Substitutions in a nanobody against a DUF779 domain-containing protein

The target was a DUF779 domain-containing protein: MMVDKVTATEATLELIEFLKKKHGNELMFHQSGGCCDNSAANCYLSGELTIGPGDEYLGAIGGCPFYMSKSQYEYWKHTQLIIDVIDGHGGTFSLEGPEGKAFHTRSRVFTDEELAELSSAKN

The starting nanobody, numbered sequentially like the target, was: QLQLVESGGGLVQAGGSLRLSCTASGSVFAMGWFRQGPGKEREFVAVIWLKGGRTYYVDSVKGRFTISRDNAKNTLYLQMNSLKSEDTAVYYCAALSHDRSGGYPYWGKGTRVTVSS

Here is the predicted structure of the unmutated complex.
């Protein structure tokens, strides 16, 4: 609906477009199991990581589907994920690694109005 | 618990070759090599995804290093040719397995490669 569970900074969208040109348009994301500010969003070619019943779909960033485990989502469900880019190391097998970059997950707590909208959209 | 055992490191002169090996004790769906040079952060070197056999390399090793896998032995290789002093590092094997949350790897203990000028 209007409230996204996951969104991306401009820097993230630019890096996604670069990776699409290098590796093809079918990319996907899976949030690592880490907590706190050191979490990483891993970027893979679609189909390399099997998505199963234990994974939650959160939406899309840069046209790429974004998943995380359902158990981890219980920790994050009251927050919007905001995918940013930093210099340094990130997810071990993530496609941005050879570029000297890392996708980095930031978050913010949803407002009460946003939570209400998310509940209404499911109905 | 998945175990990764590396071997093949050593001292070699610039321009020389080495082959690293990494044997996994269980099922994996991706394996790769990473390295940490003196005073540097660990960096990506090469990875292979078992489904489809797709490989990726950091630009600095393209054309010199070849990642490969022997499925029967559950063993990953890194053939390193035309070695340079900047290739000096501890080389780590890493793998993804279905018995951990997606994206969280297992690591080996590392094998040291020293390239003398």
């Amino acid at each position: 609906m209007m409230v996204d569970k996951v969104t991306a900074t401009e820097a993230t969208l630019e890096l996604i477009e670069f990776l699409k040109k290098k590796h093809g348009n079918e990319l996907m994301f899976h949030q690592s199991g880490g907590c706190c500010d050191n979490s990483a969003a891993n970027c893979y070619l679609s189909g390399e990581l099997t998505i199963g019943p234990g994974d939650e779909y959160l939406g899309a960033i840069g046209g790429c589907p974004f998943y995380m485990s359902k158990s981890q989502y219980e920790y994050w469900k009251h927050t919007q994920l905001i995918i940013d880019v930093i210099d340094g190391h990130g997810g071990t097998f993530s496609l941005e690694g050879p570029e000297g970059k890392a996708f980095h997950t930031r978050s913010r707590v949803f407002t009460d109005e946003e939570l209400a909208e998310l509940s209404s959209a499911k109905n | 618990q998945l175990q990764l055992v590396e071997s093949g490191g050593g001292l070699v002169q610039a321009g020389g070759s080495l082959r690293l090996s990494c044997t996994a004790s269980g099922s994996v769906f991706a394996m790769g090599w990473f390295r940490q040079g003196p005073g540097k952060e660990r960096e990506f070197v090469a990875v292979i995804w078992l489904k489809g056999g797709r490989t990726y390399y950091v630009d600095s090793v393209k054309g010199r290093f070849t990642i490969s896998r022997d499925n029967a032995k559950n063993t990953l290789y890194l053939q390193m040719n035309s070695l340079k002093s900047e290739d000096t590092a501890v080389y780590y094997c890493a793998a993804l397995s279905h018995d951990r949350s997606g994206g969280y790897p297992y690591w080996g203990k590392g094998t040291r490669v020293t390239v003398s000028s």

All structures and binding outcomes here were computed, not measured.

With W49K, the predicted hold of the binder on the target loosened. Binder Trp49 had packed against target Tyr44 and Glu48, whereas the lysine variant could not be placed reliably. A flexible, charged chain probably substituted poorly for the broad ring. The starting design remained the template, the basis for further substitutions.

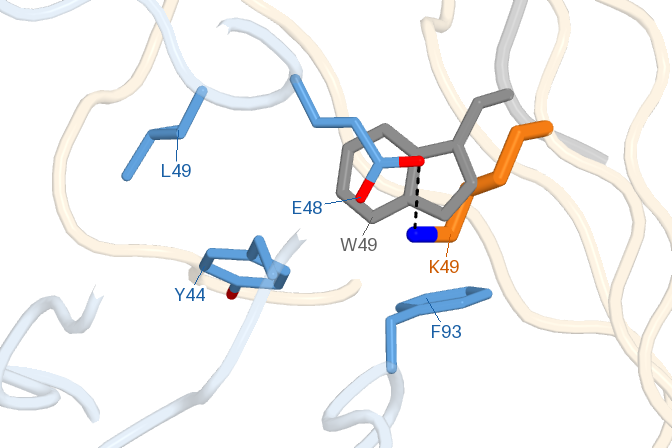
W49K, with the old side chain in gray, the new one in orange, and target Tyr44, Glu48, Leu49 and Phe93 in blue. Dashes in these pictures mark polar contacts in a single prediction; some don't hold up in repeat predictions, and the text doesn't count them.

Benchmarked against the template, the G32D variant ranked far lower for predicted binding. Binder Gly32 had only grazed target Phe93, and with aspartate no dependable pose emerged. There may have been little room for a side chain, particularly a charged one, beside that nonpolar ring.

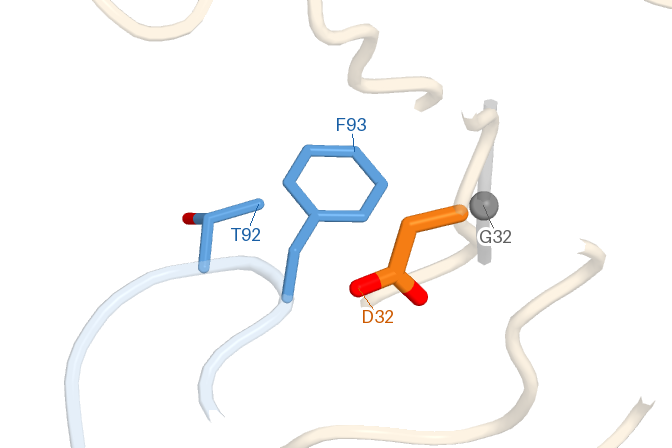
G32D beside target Thr92 and Phe93.

Introduced into the template, W49N produced a loss in modelled binding. The tryptophan's packing on target Tyr44 and Glu48 gave way to an uncertain pose. Since neutral asparagine also did poorly, the missing ring seemed a likelier common cause than lysine's charge.

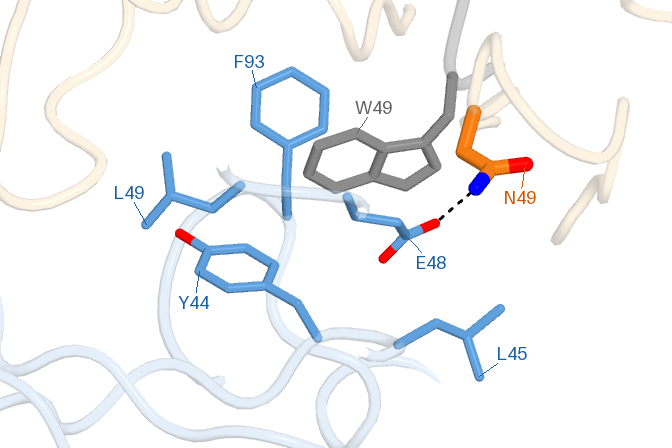
W49N among target Tyr44, Leu45, Glu48, Leu49 and Phe93.

For R54T, the computed verdict was much improved binding, and this variant became the template. Threonine rested on target Leu45 as arginine had, but the binder shifted, adding contacts from its Phe29, Tyr56 and Leu96 to target Glu48, Pro98 and Tyr44, respectively. The shorter side chain may have let the wider binding surface settle more closely.

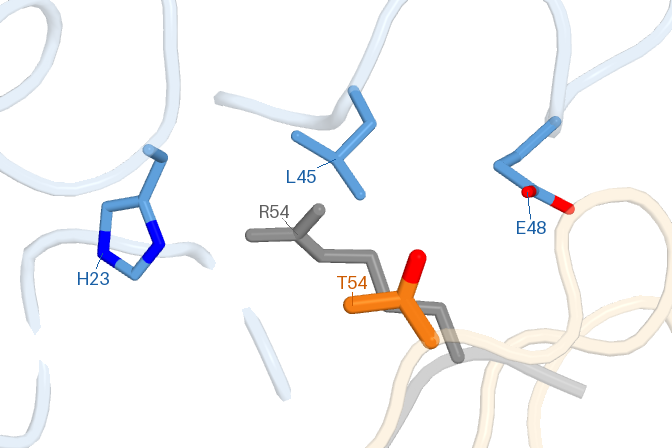
R54T near target His23, Leu45 and Glu48.

The binder with S101G was predicted to underperform the new template by a wide margin. Binder Ser101 had brushed target His30 and Ser69, while glycine kept no lasting contact. In a shifted pose, binder Thr54 and the Gly102 backbone hydrogen-bonded to target Glu48 and Tyr44, respectively, and binder Tyr56 met target Leu95, but binder Phe29 left Glu48. These exchanges did not readily explain the loss; added loop flexibility may have contributed.

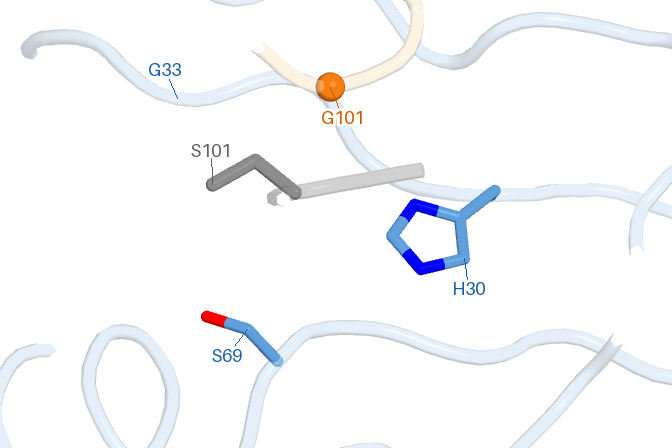
S101G near target His30, Gly33 and Ser69.

In the K51W variant, the modelled association was far weaker than in the template. Binder Lys51 had packed on target Glu48, bonded to it through the backbone, and hydrogen-bonded to target Thr50. Tryptophan held no consistent contact, suggesting that its bulk did not suit this polar stretch of the target.

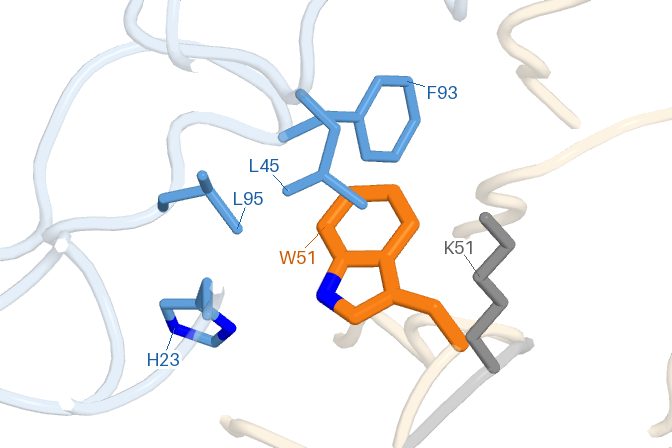
K51W, with the template laid onto the new pose, and target His23, Leu45, Phe93 and Leu95.

With G102P, the binder's predicted grip slackened. Glycine had lightly touched target His30 and Leu49, and proline packed against Leu49. The closer contact did not account for the loss, which may have reflected the restriction proline places on a loop's backbone.

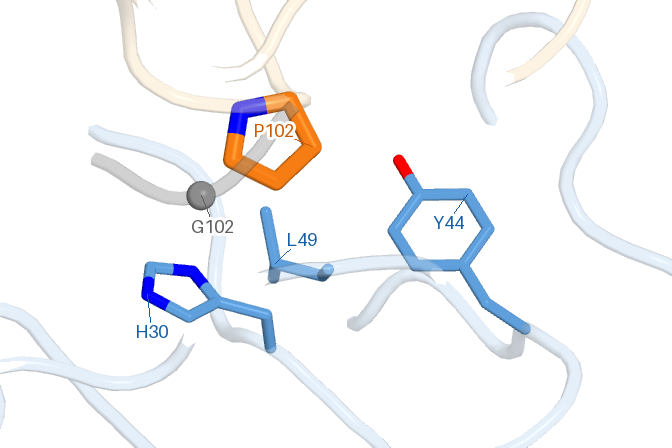
G102P beside target His30, Tyr44 and Leu49.

Compared with the template, the A94Y variant ranked much lower for computed binding. Binder Ala94 had sat against target Phe93, and the tyrosine variant found no trustworthy pose. A space suited to a methyl group probably could not admit a phenol ring.

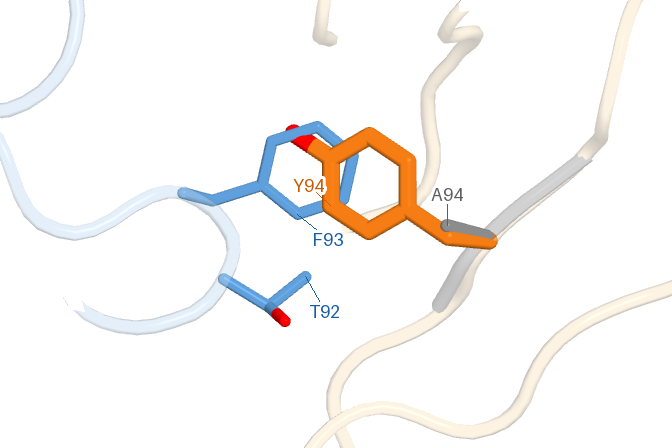
A94Y laid onto the template's pose, with target Thr92 and Phe93.

Placed in the template, G103L produced essentially no net change in predicted binding and was not retained. Glycine had skimmed target Leu49, whereas leucine packed on His30, Tyr44 and Leu49. The pose moved, adding hydrogen bonds from binder Thr54 to target Glu48 and from the binder's Ser101 backbone to target Ser69, while binder Phe29 lost Glu48. Additional contacts thus did not guarantee a better design.

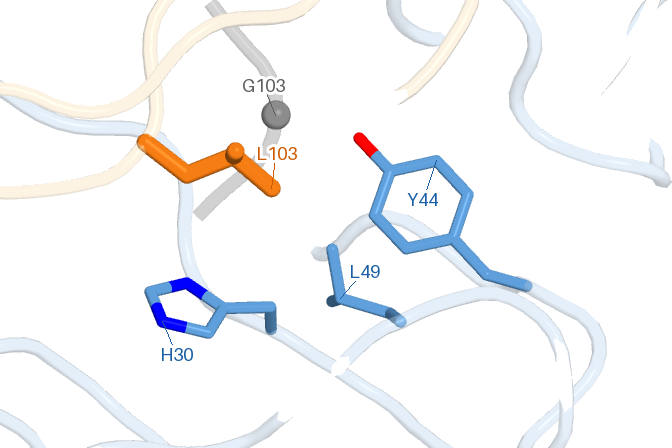
G103L beside target His30, Tyr44 and Leu49.

For W49K, now combined with Thr54, the verdict was sharply worsened binding in the model. In this template, binder Trp49 lay against target Glu48, Phe93 and Leu95, and lysine again left the pose unresolved. Any attraction to Glu48 apparently could not repay the lost nonpolar packing.

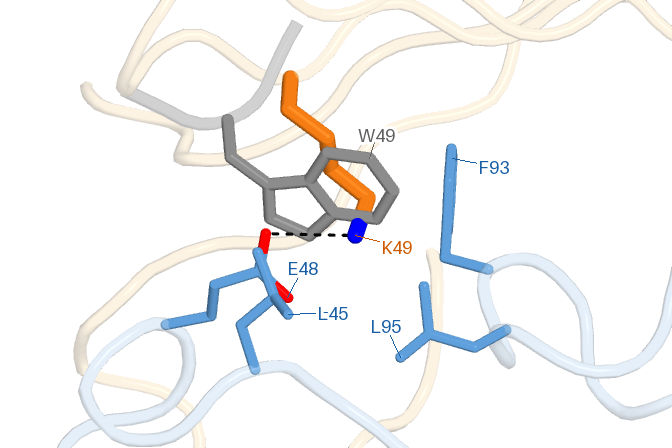
W49K among target Leu45, Glu48, Phe93 and Leu95.

The binder with W49P fell far short of the template in predicted binding. No reliable arrangement replaced the tryptophan's contacts with target Glu48, Phe93 and Leu95. Proline may have distorted the backbone, but like lysine and asparagine it also lacked a broad aromatic face.

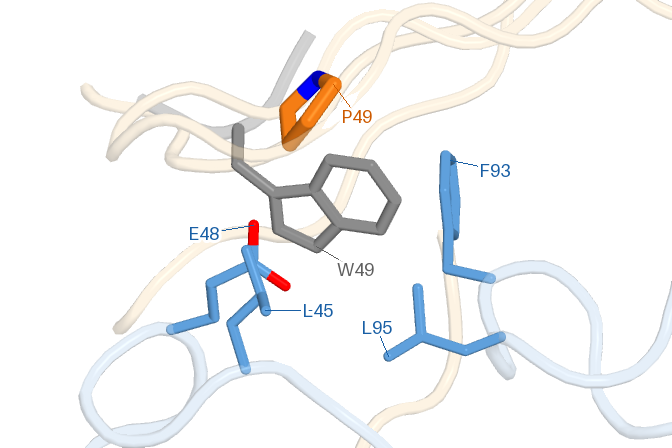
W49P among target Leu45, Glu48, Phe93 and Leu95.

In the L96W variant, computed binding was much weaker than in the template. Binder Leu96 had nestled against target Tyr44, Thr92 and Phe93, while the tryptophan variant could not be positioned with confidence. Both residues are hydrophobic, so excess size or the change in shape was the likely difficulty.

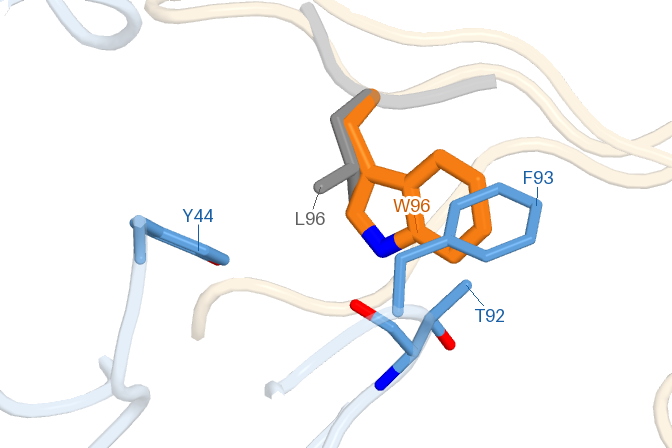
L96W laid onto the template's pose, with target Tyr44, Thr92 and Phe93.

With L96S, the expected hold on the target loosened greatly. Leucine's contacts with target Tyr44, Thr92 and Phe93 again gave way to an ill-defined pose. Small, polar serine probably left that surface uncovered, implying that the position needed filling as well as freedom from crowding.

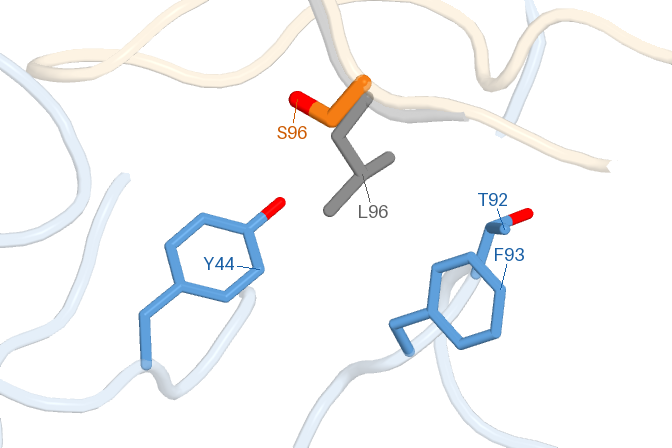
L96S laid onto the template's pose, with target Tyr44, Thr92 and Phe93.

Set against the template, the V47F variant ranked far lower for modelled binding. Phenylalanine packed on target Phe93 as valine had, but the binder moved. Its Tyr56 traded target Pro98 for Leu95, and its Phe29 and Leu96 lost target Glu48 and Tyr44, respectively. The larger ring seemed to have displaced the binder, undoing the contacts gained with R54T.

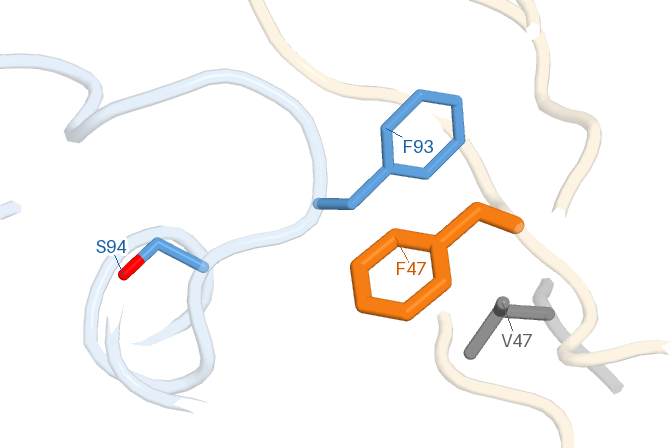
V47F beside target Phe93 and Ser94.

Introduced into the template, G52T produced a gain in predicted binding and was carried forward alongside R54T. Threonine kept glycine's backbone hydrogen bond to target Glu48 and added one from its side chain, and the backbone of binder Leu50 also bonded to Glu48. A hydroxyl is a good partner for glutamate, and this fuller network plausibly explained the gain.

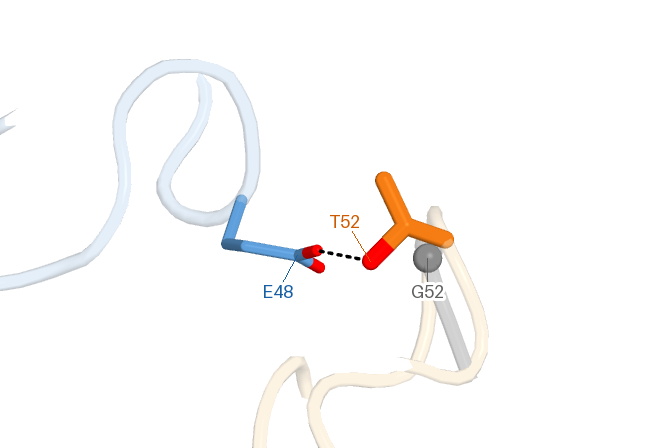
G52T beside target Glu48.

For V47R, the computed verdict was worsened binding relative to the updated template. Arginine preserved valine's contact with target Phe93 and formed a salt bridge with Glu48. Binder Ala30 also reached Phe93, and binder Thr54 and Ser101 hydrogen-bonded to target Glu48 and Asp55, respectively. However, binder Phe29 lost target Tyr44 and Glu48, and binder Trp49 lost target Leu45. That lost packing, perhaps with the cost of burying a charge, appeared to outweigh the additions.

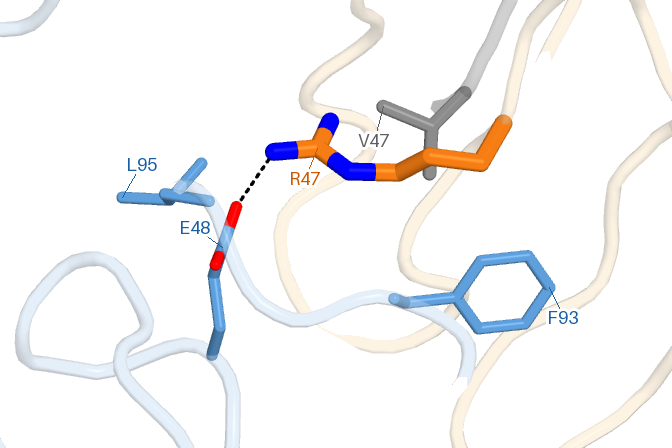
V47R near target Glu48, Phe93 and Leu95.

The binder with L96H was predicted to underperform the template severely. Where leucine had spanned target Tyr44, Thr92 and Phe93, histidine kept only Phe93. Binder Ala30 gained contact with that ring, but the binder's Leu50 backbone lost its bond to target Glu48. Together with tryptophan and serine, histidine pointed to a need for a medium-sized aliphatic side chain.

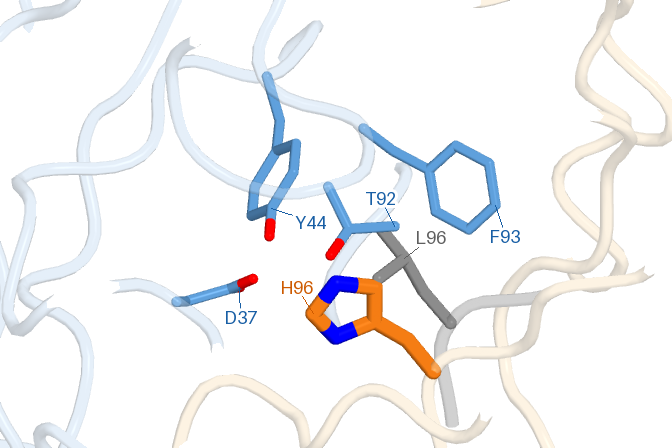
L96H among target Asp37, Tyr44, Thr92 and Phe93.

The best design overall was R54T/G52T, which had a confidently modelled interface and far better predicted binding than the starting nanobody: QLQLVESGGGLVQAGGSLRLSCTASGSVFAMGWFRQGPGKEREFVAVIWLKTGTTYYVDSVKGRFTISRDNAKNTLYLQMNSLKSEDTAVYYCAALSHDRSGGYPYWGKGTRVTVSS

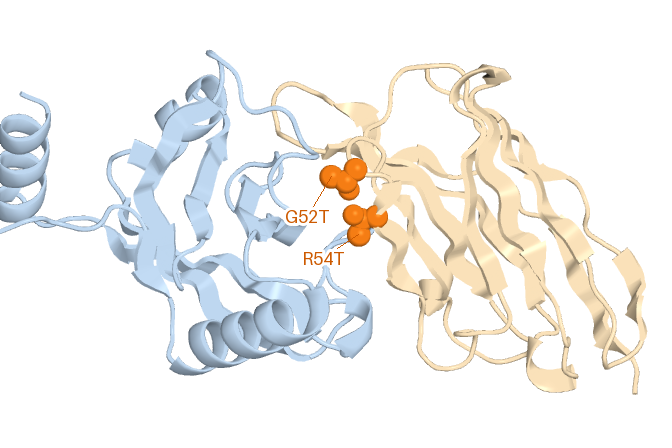
The whole final complex, with the target in pale blue, the binder in pale orange and the R54T/G52T side chains as orange spheres.

The predictions favored a binder that fitted nonpolar side chains closely around target Thr92 and Phe93. Binder Phe34, Phe44, Val47, Ala94, Leu96, Pro105 and Trp107 formed this surface, and where alternatives were tried, valine at 47, alanine at 94, leucine at 96 and the nearby glycine at 32 were preferred. Binder position 49 appeared to need a large aromatic ring, with tryptophan linking target Phe93 to Tyr44, Leu45 and Glu48. Binder Phe29 and Tyr56 extended the packing but were never varied.

Around target Glu48 and Thr50, the predictions favored hydrogen bonds, supplied by the binder's backbone at 50 to 52 and the side chains of Lys51 and Thr52, with a compact threonine at binder position 54 against target Leu45. They argued against adding bulk or charge beside target Phe93, putting a polar residue at binder position 96, removing the ring at 49, placing tryptophan at 51, or altering the binder's loop with glycine at 101 or proline at 102.